# Designing an antibody against a DUF2283 protein

The target is a DUF2283 domain-containing protein from Chamaesiphon polymorphus.

Target sequence: MKVIYDPDKDILQITFVDTTVEETTQIAPGLVVDYDVDGHTIGLEITKASTKVDNPYAMCYVVGKANFDKPRPNEKN

Starting antibody Fv, with each chain numbered sequentially: VH: QVQLQQSGAELVRPGTSVKVSCKASGYTFTSRVTEWIKQRPGQGLEWIGVIFPYNGDANYNEKFRVKATLTADKSSSTAYMQLSSLTSDDSAVYFCARGGYRYWGQGTLVTVSA VL: DIVMTQAAPSVPVTPGESVSISCRSSKSREYSSGIYYLFWFLQRPGQSPQVLIYRASTRRSGVPDRFSGSGSGTAFTLRISRVEAEDVGVYYCMQIDEDTRTFGSGTRLEIK

Predicted structure:
């Protein structure tokens, strides 16, 4: 998975898999989705991203079981 | 199979309104947007607007903002376009298309005649 | 306000030869590095339009490889090699903006 923020254009792009795009469509204002031939979502783009996310220069990515009610072992954040 | 079935041809008088329907089947209606396109006889394509499924909002080409009203009925998987205050300039074929433009309705001919 | 210009209203072609159809945008709409939401459509006589090319250069599945899209910035080209009788129709470019979509004026492909 690849995440790119372009600060000049204020676009946050997320590519899930690098495969051929069959169909591109806007599903909501500022949200564009790319689909493969089977209708699976393979990427998305968020335009005017700074108005939609708190900080487009940073993200939190967590791997494992999502239990946010408990402290994570050895994690600084 | 994905299909967009539009309502039949309309012959209407100036000053009246018409409502064109576009029934979607073969996919989850709210998973894609529905867009509307005008084509006058012998002319090119003109984008009218788009209806967003998540909240029923619409965006319009400014040229059509007063002329057209886009709505959708999730329970019947049907998008609608109402044209108001009809004039001869509104005589055209009107297409609906699913966002991404892979699938189009067959077109609805609207003829405005005195 | 984006204007999409297709300078040639029609292009004659001999079957089996190649043709290029041009489209120019009044503004560059690169959304991220190398990505343009620029589409190409064919409308055959008496039919609804059909998309051929997404994102300037990506063919829709089932579109023959003799159709190719290219370009960047404000200038885009649809190339059709080995033109066949079934390719007759009007070709439109279209650009998606966040709030709007704008079609080009169309280029009619005619067989000589």
């Amino acid at each position: 998975m690849k995440v790119i923020y372009d600060p000049d254009k204020d676009i946050l792009q997320i590519t899930f898999v690098d495969t051929t795009v069959e169909e591109t469509t806007q599903i909501a204002p500022g949200l564009v989705v790319d689909y493969d031939v089977d209708g699976h979502t393979i990427g998305l783009e968020i335009t005017k991203a700074s108005t939609k996310v708190d900080n487009p220069y940073a993200m939190c990515y967590v791997v494992g079981k999502a239990n946010f009610d408990k402290p994570r072992p050895n994690e600084k954040n | 199979q994905v299909q967009l079935q539009q309502s039949g041809a309309e012959l209407v008088r100036p000053g009246t309104s018409v409502k064109v329907s576009c029934k979607a089947s073969g996919y989850t209606f709210t998973s894609r947007v529905t867009e509307w396109i005008k084509q006058r006889p012998g002319q090119g394509l003109e984008w009218i607007g788009v209806i967003f499924p998540y909240n029923g909002d619409a965006n319009y080409n400014e040229k059509f903002r007063v002329k057209a009203t886009l709505t959708a009925d999730k329970s019947s998987s049907t998008a609608y376009m109402q044209l108001s205050s009809l004039t001869s300039d509104d005589s055209a074929v009107y297409f609906c298309a699913r966002g991404g433009y892979r699938y189009w309705g067959q077109g609805t001919l609207v003829t405005v005649s005195a | 306000d984006i204007v999409m210009t297709q300078a040639a209203p029609s292009v004659p072609v001999t079957p089996g030869e190649s043709v290029s159809i041009s489209c120019r945008s009044s503004k560059s709409r690169e959304y991220s590095s190398g990505i343009y939401y620029l589409f190409w459509f064919l409308q055959r006589p008496g039919q609804s339009p059909q998309v051929l090319i997404y994102r300037a250069s990506t063919r829709r599945s089932g579109v023959p490889d003799r159709f190719s899209g290219s370009g960047s910035g404000t200038a885009f080209t649809l190339r059709i090699s080995r033109v066949e009788a079934e390719d007759v129709g009007v070709y439109y470019c279209m650009q998606i903006d966040e709030d709007t979509r704008t079609f080009g004026s169309g280029t009619r492909l005619e067989i000589k």

All structures and binding changes here are computational predictions, not experimental observations.

## 1. What does heavy-chain Y54→A do?

This CDR-H2 tyrosine has no lasting contact with the target. Replacing it is predicted to leave binding about the same. Alanine makes no contact either, so the ring seems dispensable. The starting antibody remains the working design.

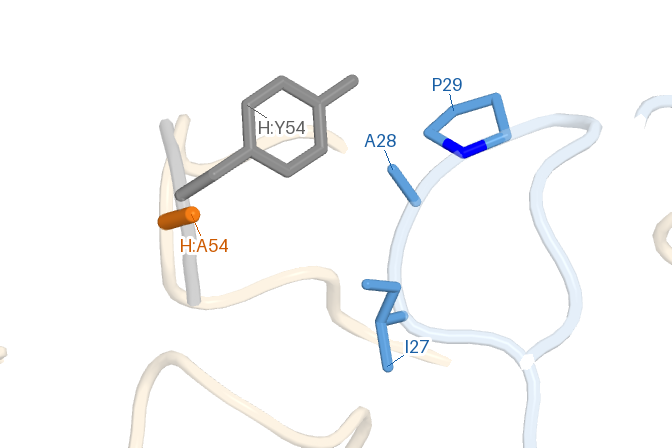
Heavy-chain Y54→A near target I27, A28 and P29, with the old side chain gray, the new one orange and the target blue. Each close-up shows one of several predicted models, with close polar atoms joined by dashes; the description keeps to bonds found in a majority of the models.

## 2. How does heavy-chain R32→Y fare?

R32, in CDR-H1, rests against target Y35. Tyrosine is expected to reduce affinity and is dropped. The variant has no reliable modelled placement, so any explanation is tentative, but a flexible, positive side chain may suit this acidic target better.

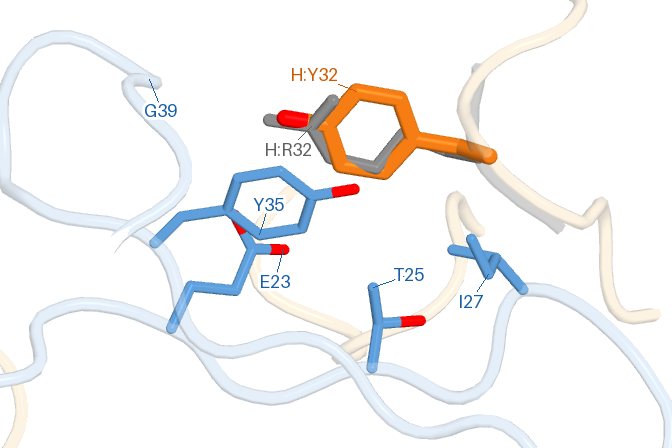
Heavy-chain R32→Y with target E23, T25 and Y35.

## 3. What comes of light-chain Y54→I?

This framework tyrosine lies against target E22 and E23 and hydrogen-bonds to the E22 backbone. The replacement brings a large predicted gain and enters the working design. Isoleucine gives up the hydrogen bond, keeps the packing and adds target V21, suggesting that a compact hydrophobic fit matters more here.

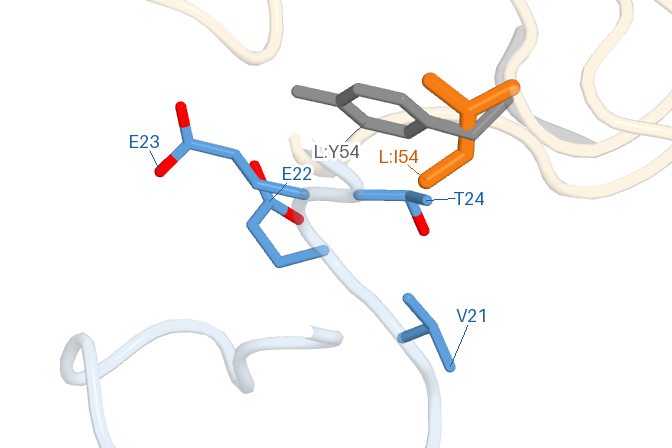
Light-chain Y54→I with target V21, E22 and E23.

## 4. Does light-chain I96→L matter?

I96, in CDR-L3, makes no persistent target contact. Expected affinity hardly moves, and isoleucine stays. Leucine only grazes target V32, probably too lightly to count.

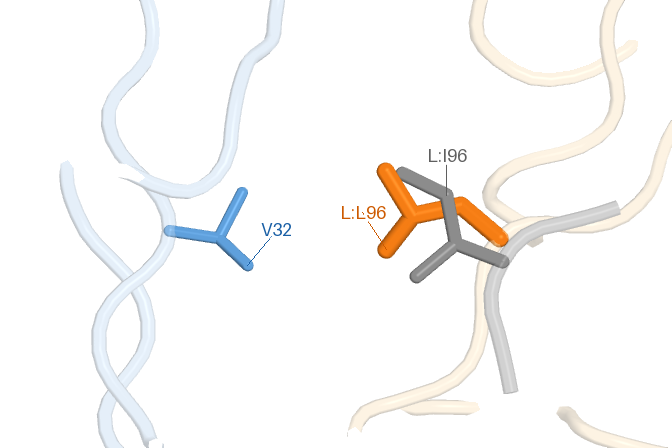
Light-chain I96→L with target V32.

## 5. What about heavy-chain F52→I + R98→Q?

F52, in CDR-H2, covers target Q26 through P29, while R98, in CDR-H3, forms a salt bridge with target E23. The pair is predicted to diminish binding sharply and is discarded. I52 reaches only target I27 and A28, and Q98 loses contact. The missing salt bridge is a plausible cause, though neither replacement is tested alone.

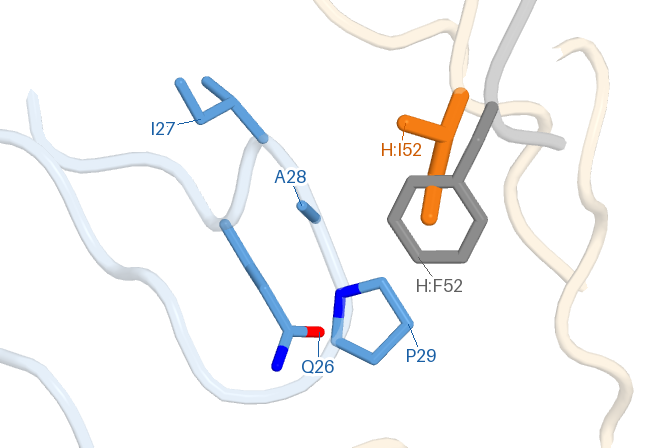
Heavy-chain F52→I with target Q26 through P29.

## 6. How do heavy-chain V33→P + light-chain Y31→I + T58→N + S61→T combine?

Heavy-chain V33 touches target I27. On the light chain, Y31 meets target I11, T58 brushes target T20 and V21, and S61 hydrogen-bonds to target E22. Together the replacements are expected to enhance affinity, and all are kept.

P33 settles against target T25 and Q26, N58 hydrogen-bonds to the target's V21 backbone, and I31 and T61 preserve their predecessors' contacts. A closer fit along this target strand may explain the result, but the credit belongs to the group.

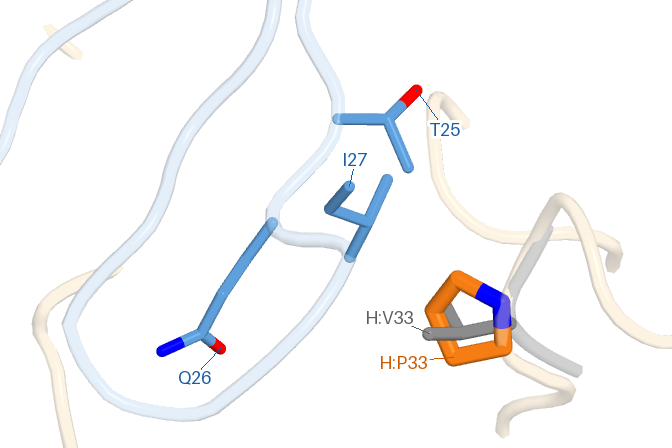
Heavy-chain V33→P with target T25, Q26 and I27.

## 7. What follows from heavy-chain N59→R + light-chain E30→T?

N59 skims target P29, and the backbone of E30 hydrogen-bonds to target K9. No clear change in binding is predicted, so neither is adopted. R59 leans on target P29, while T30 retains only a faint contact with K9. These effects may be small, or may cancel.

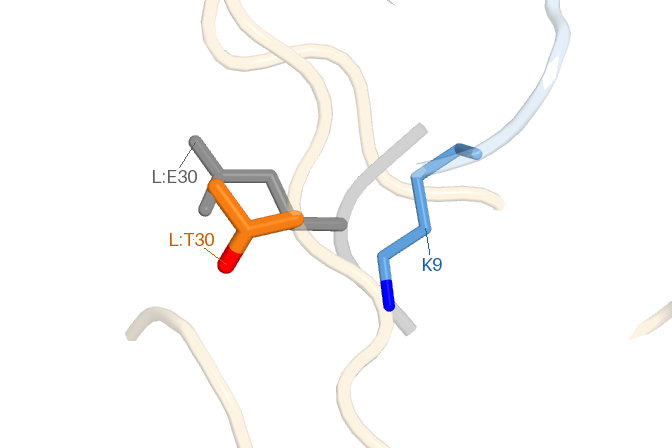
Light-chain E30→T with target K9.

## 8. Does light-chain S32→T make a difference?

This CDR-L1 serine lightly touches target D6 and Q13. The variant is expected to bind about as well and is set aside. Threonine just reaches target I4 and Q13, and light-chain E30 loses its bond to target K9, suggesting that this edge contributes little.

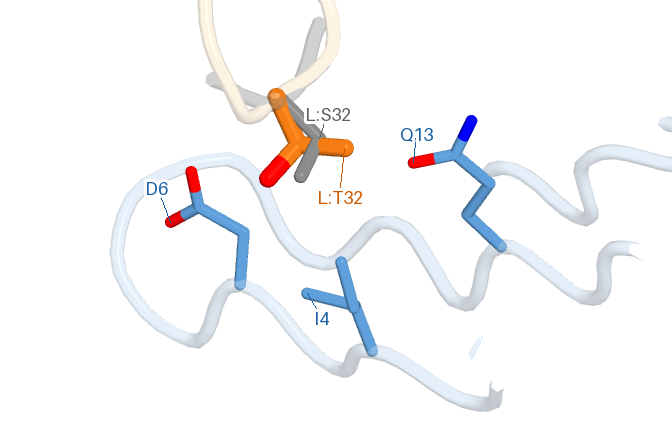
Light-chain S32→T with target I4, D6 and Q13.

## 9. Where do heavy-chain P33→V + light-chain E30→V lead?

P33 sits against target T25 and Q26, and E30 bonds to target K9. The result is a predicted loss, and the working design stands. V33 shifts to target Q26 and I27, while V30 only brushes target D6 and K9. Light-chain E98 also loses its backbone bond to target Q26, so the fit along the strand may have loosened.

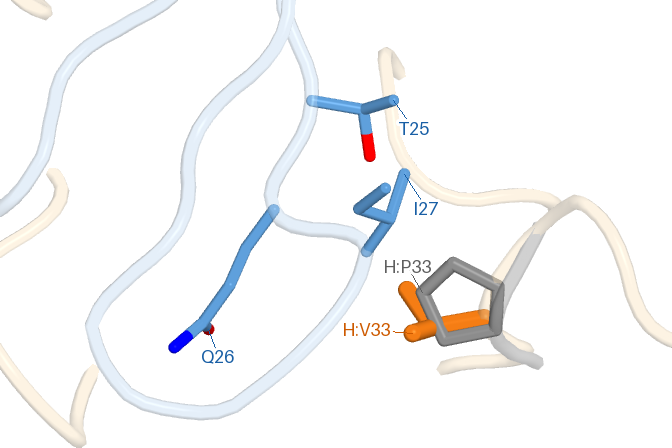
Heavy-chain P33→V with target T25, Q26 and I27.

## 10. What is the effect of heavy-chain G99→D + R102→G?

In CDR-H3, G99 makes a backbone hydrogen bond to target T25, and R102 grazes target E22, E23 and V37. This pair is expected to hurt and is rejected. D99 keeps the T25 bond and adds one to the target's Q26 backbone, but G102 makes no contact and heavy-chain G100 loses its own bond to T25. Making the loop more negative beside target glutamates may also be costly.

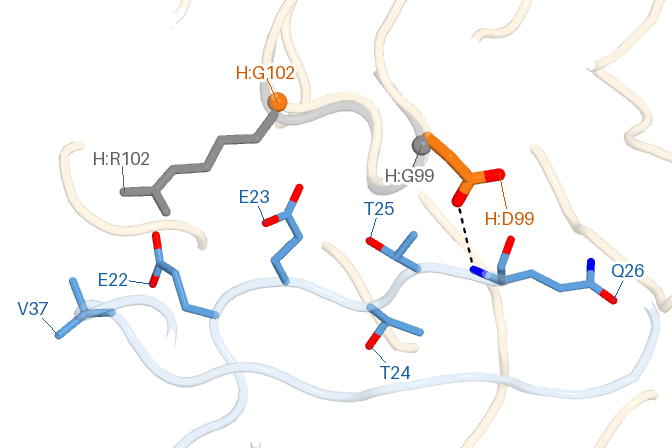
Heavy-chain G99→D + R102→G with target E22 through Q26 and V37.

## 11. How about heavy-chain G100→A + light-chain Y37→V?

The G100 backbone bonds to target T25. Y37 lies against target T24 and V32 and hydrogen-bonds to target E45. A large predicted loss rules the pair out. V37 no longer reaches the target, and although A100 touches target E23 and T25, both CDR-H3 backbone bonds to T25 disappear. The missing ring, a crowded loop or both could be responsible.

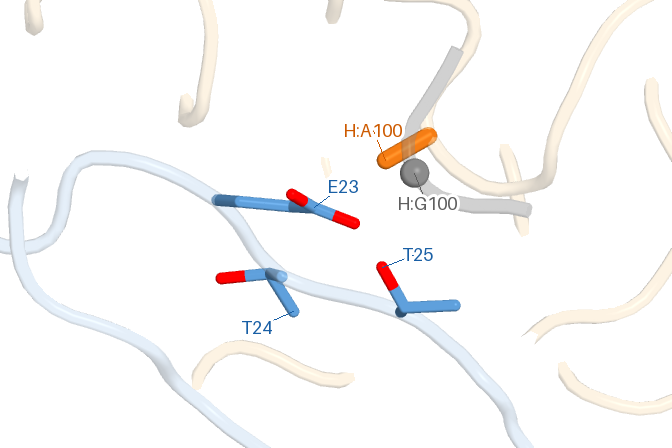
Heavy-chain G100→A with target E23, T24 and T25.

## 12. What happens with heavy-chain R32→F + F52→R + G99→K + light-chain E30→D?

R32 now forms a salt bridge with target E23 and contacts T25 and Y35. F52 spans target Q26 through P29, G99 bonds to target T25, and E30 to target K9. The combination is predicted to diminish binding greatly and is abandoned. With no trustworthy modelled complex, the cause is unclear, though a ring again replaces R32, as in variant 2.

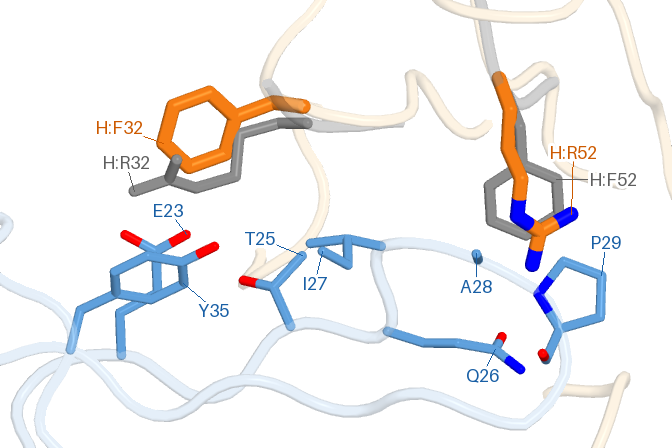
Heavy-chain R32→F + F52→R laid onto the earlier design's pose, with target E23, T25 through P29 and Y35.

## 13. What does light-chain Y37→F change?

This removes the hydroxyl that bonds to target E45 from the ring touching target T24 and V32. Predicted affinity is essentially unchanged, and tyrosine stays. Phenylalanine rests against target V32 and E45, so the ring appears to matter more than its hydrogen bond.

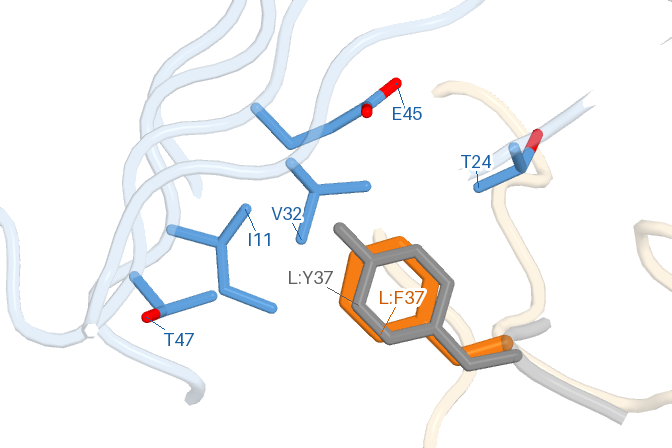
Light-chain Y37→F with target T24, V32 and E45.

## 14. How does heavy-chain F52→L compare?

F52 still lies across target Q26 through P29. Leucine is expected neither to help nor to hurt and is not kept. It touches only target A28, while light-chain D97 gains a backbone bond to target Q26. The ring's broad coverage seems unnecessary, which points toward R98→Q as a problem in variant 5.

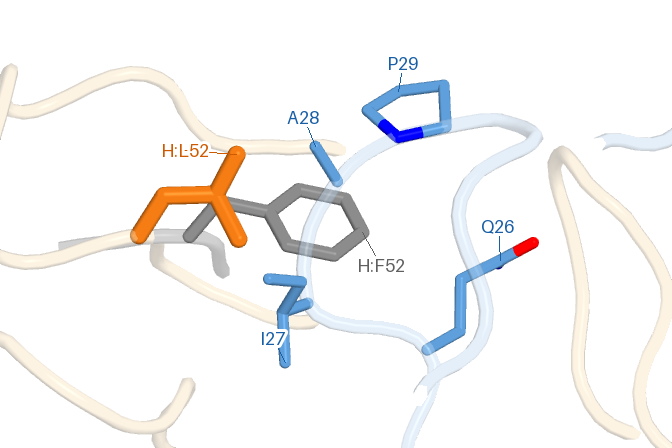
Heavy-chain F52→L with target Q26 through P29.

## 15. What results from heavy-chain P33→A?

P33 contacts target T25 and Q26. Alanine is expected to reduce affinity, so proline remains. A33 scarcely reaches Q26, and heavy-chain R32 loses contact with T25. Together with variants 6 and 9, this suggests that proline's rigid ring both fills the space and steadies CDR-H1.

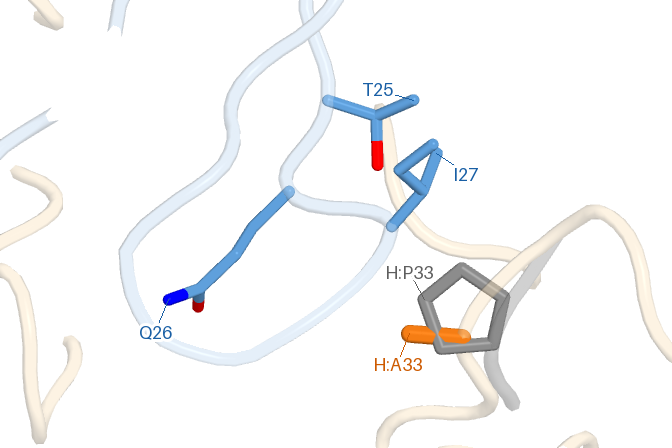
Heavy-chain P33→A with target T25, Q26 and I27.

## 16. What do light-chain E30→R + R55→K bring?

E30 bonds to target K9, while R55 touches target V21 and T24 and forms salt bridges with target D34 and E45. Binding is predicted to hold level, and neither replacement is retained. R30 loses contact, but K55 preserves the salt bridges, so either positive side chain seems to serve at position 55.

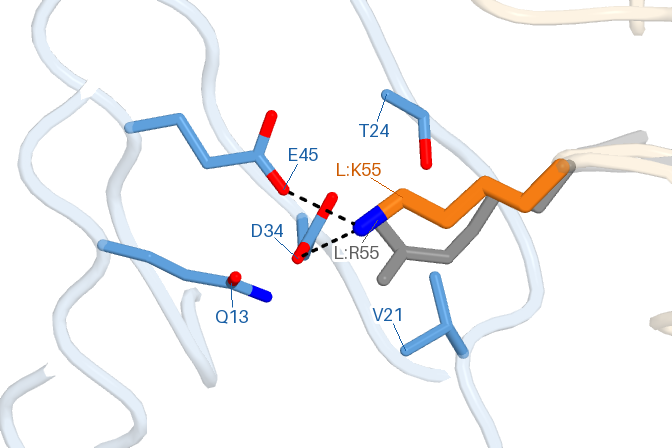
Light-chain R55→K with target V21, T24, D34 and E45.

## 17. How do heavy-chain F52→N + light-chain I96→L play out?

F52 covers target Q26 through P29, and I96 has no lasting contact. The pair is predicted to boost binding and joins the working design. N52 only skims target I27, but L96 now meets target Q26, and light-chain D97 makes a backbone bond to it. A smaller residue 52 may let CDR-L3 settle against Q26. I96→L was neutral in an earlier background and F52→N is untested alone, so neither takes sole credit.

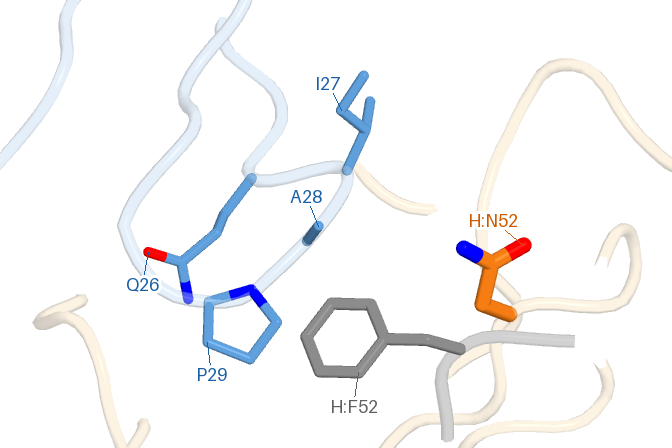
Heavy-chain F52→N with target Q26 through P29.

## 18. What do heavy-chain G99→D + light-chain E98→P do?

G99 bonds to target T25. E98 touches target P29, G30 and K48, hydrogen-bonds to T47 and the Q26 main chain, and forms a salt bridge with K52. The predicted loss is large, and both replacements are dropped.

P98 keeps only the backbone bond to target Q26. D99 sits near the like-charged target E23, whose salt bridge with heavy-chain R98 disappears. Repulsion and lost contacts probably both contribute.

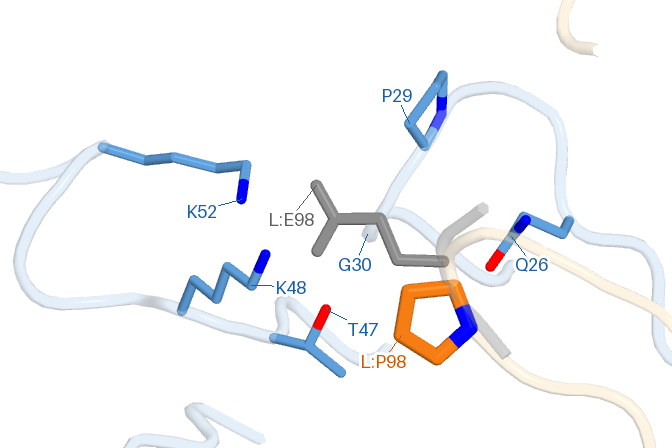
Light-chain E98→P with target Q26, P29, G30, T47, K48 and K52.

## What does this target want from a binder?

The best design is variant 17, with a confidently modelled interface and a large predicted gain over the start. It carries heavy-chain V33→P + F52→N and light-chain Y31→I + Y54→I + T58→N + S61→T + I96→L.

Final sequence: VH: QVQLQQSGAELVRPGTSVKVSCKASGYTFTSRPTEWIKQRPGQGLEWIGVINPYNGDANYNEKFRVKATLTADKSSSTAYMQLSSLTSDDSAVYFCARGGYRYWGQGTLVTVSA VL: DIVMTQAAPSVPVTPGESVSISCRSSKSREISSGIYYLFWFLQRPGQSPQVLIIRASNRRTGVPDRFSGSGSGTAFTLRISRVEAEDVGVYYCMQLDEDTRTFGSGTRLEIK

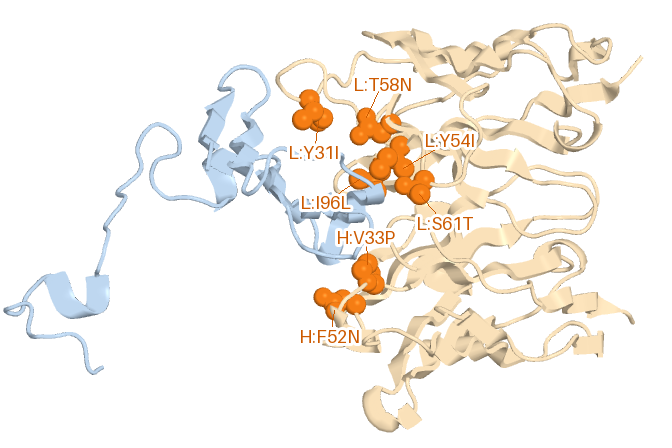
The final complex, with the target pale blue, the binder pale orange and side chains that differ from the start as orange spheres.

The predictions favor a close fit along target V21 through I27. Light-chain I54, the clearest single gain, supplies compact hydrophobic packing at one end, and heavy-chain P33 adds a rigid ring at the other. Heavy-chain G99 and G100 make backbone bonds to target T25, while light-chain L96, D97 and E98 gather around target Q26.

They also favor complementary charges: heavy-chain R32 and R98 facing target E23, arginine or lysine at light-chain 55 facing target D34 and E45, and light-chain E98 facing target K52. An aromatic ring suits light-chain 37, whereas heavy-chain 52 does not need one.

On the same predictions, avoid rings at heavy-chain 32 and alanine at heavy-chain 33. Be wary too of adding side chains to the CDR-H3 glycines, especially an acid near target E23, or of removing heavy-chain R98, light-chain Y37's ring or light-chain E98, although those warnings come only from combined replacements.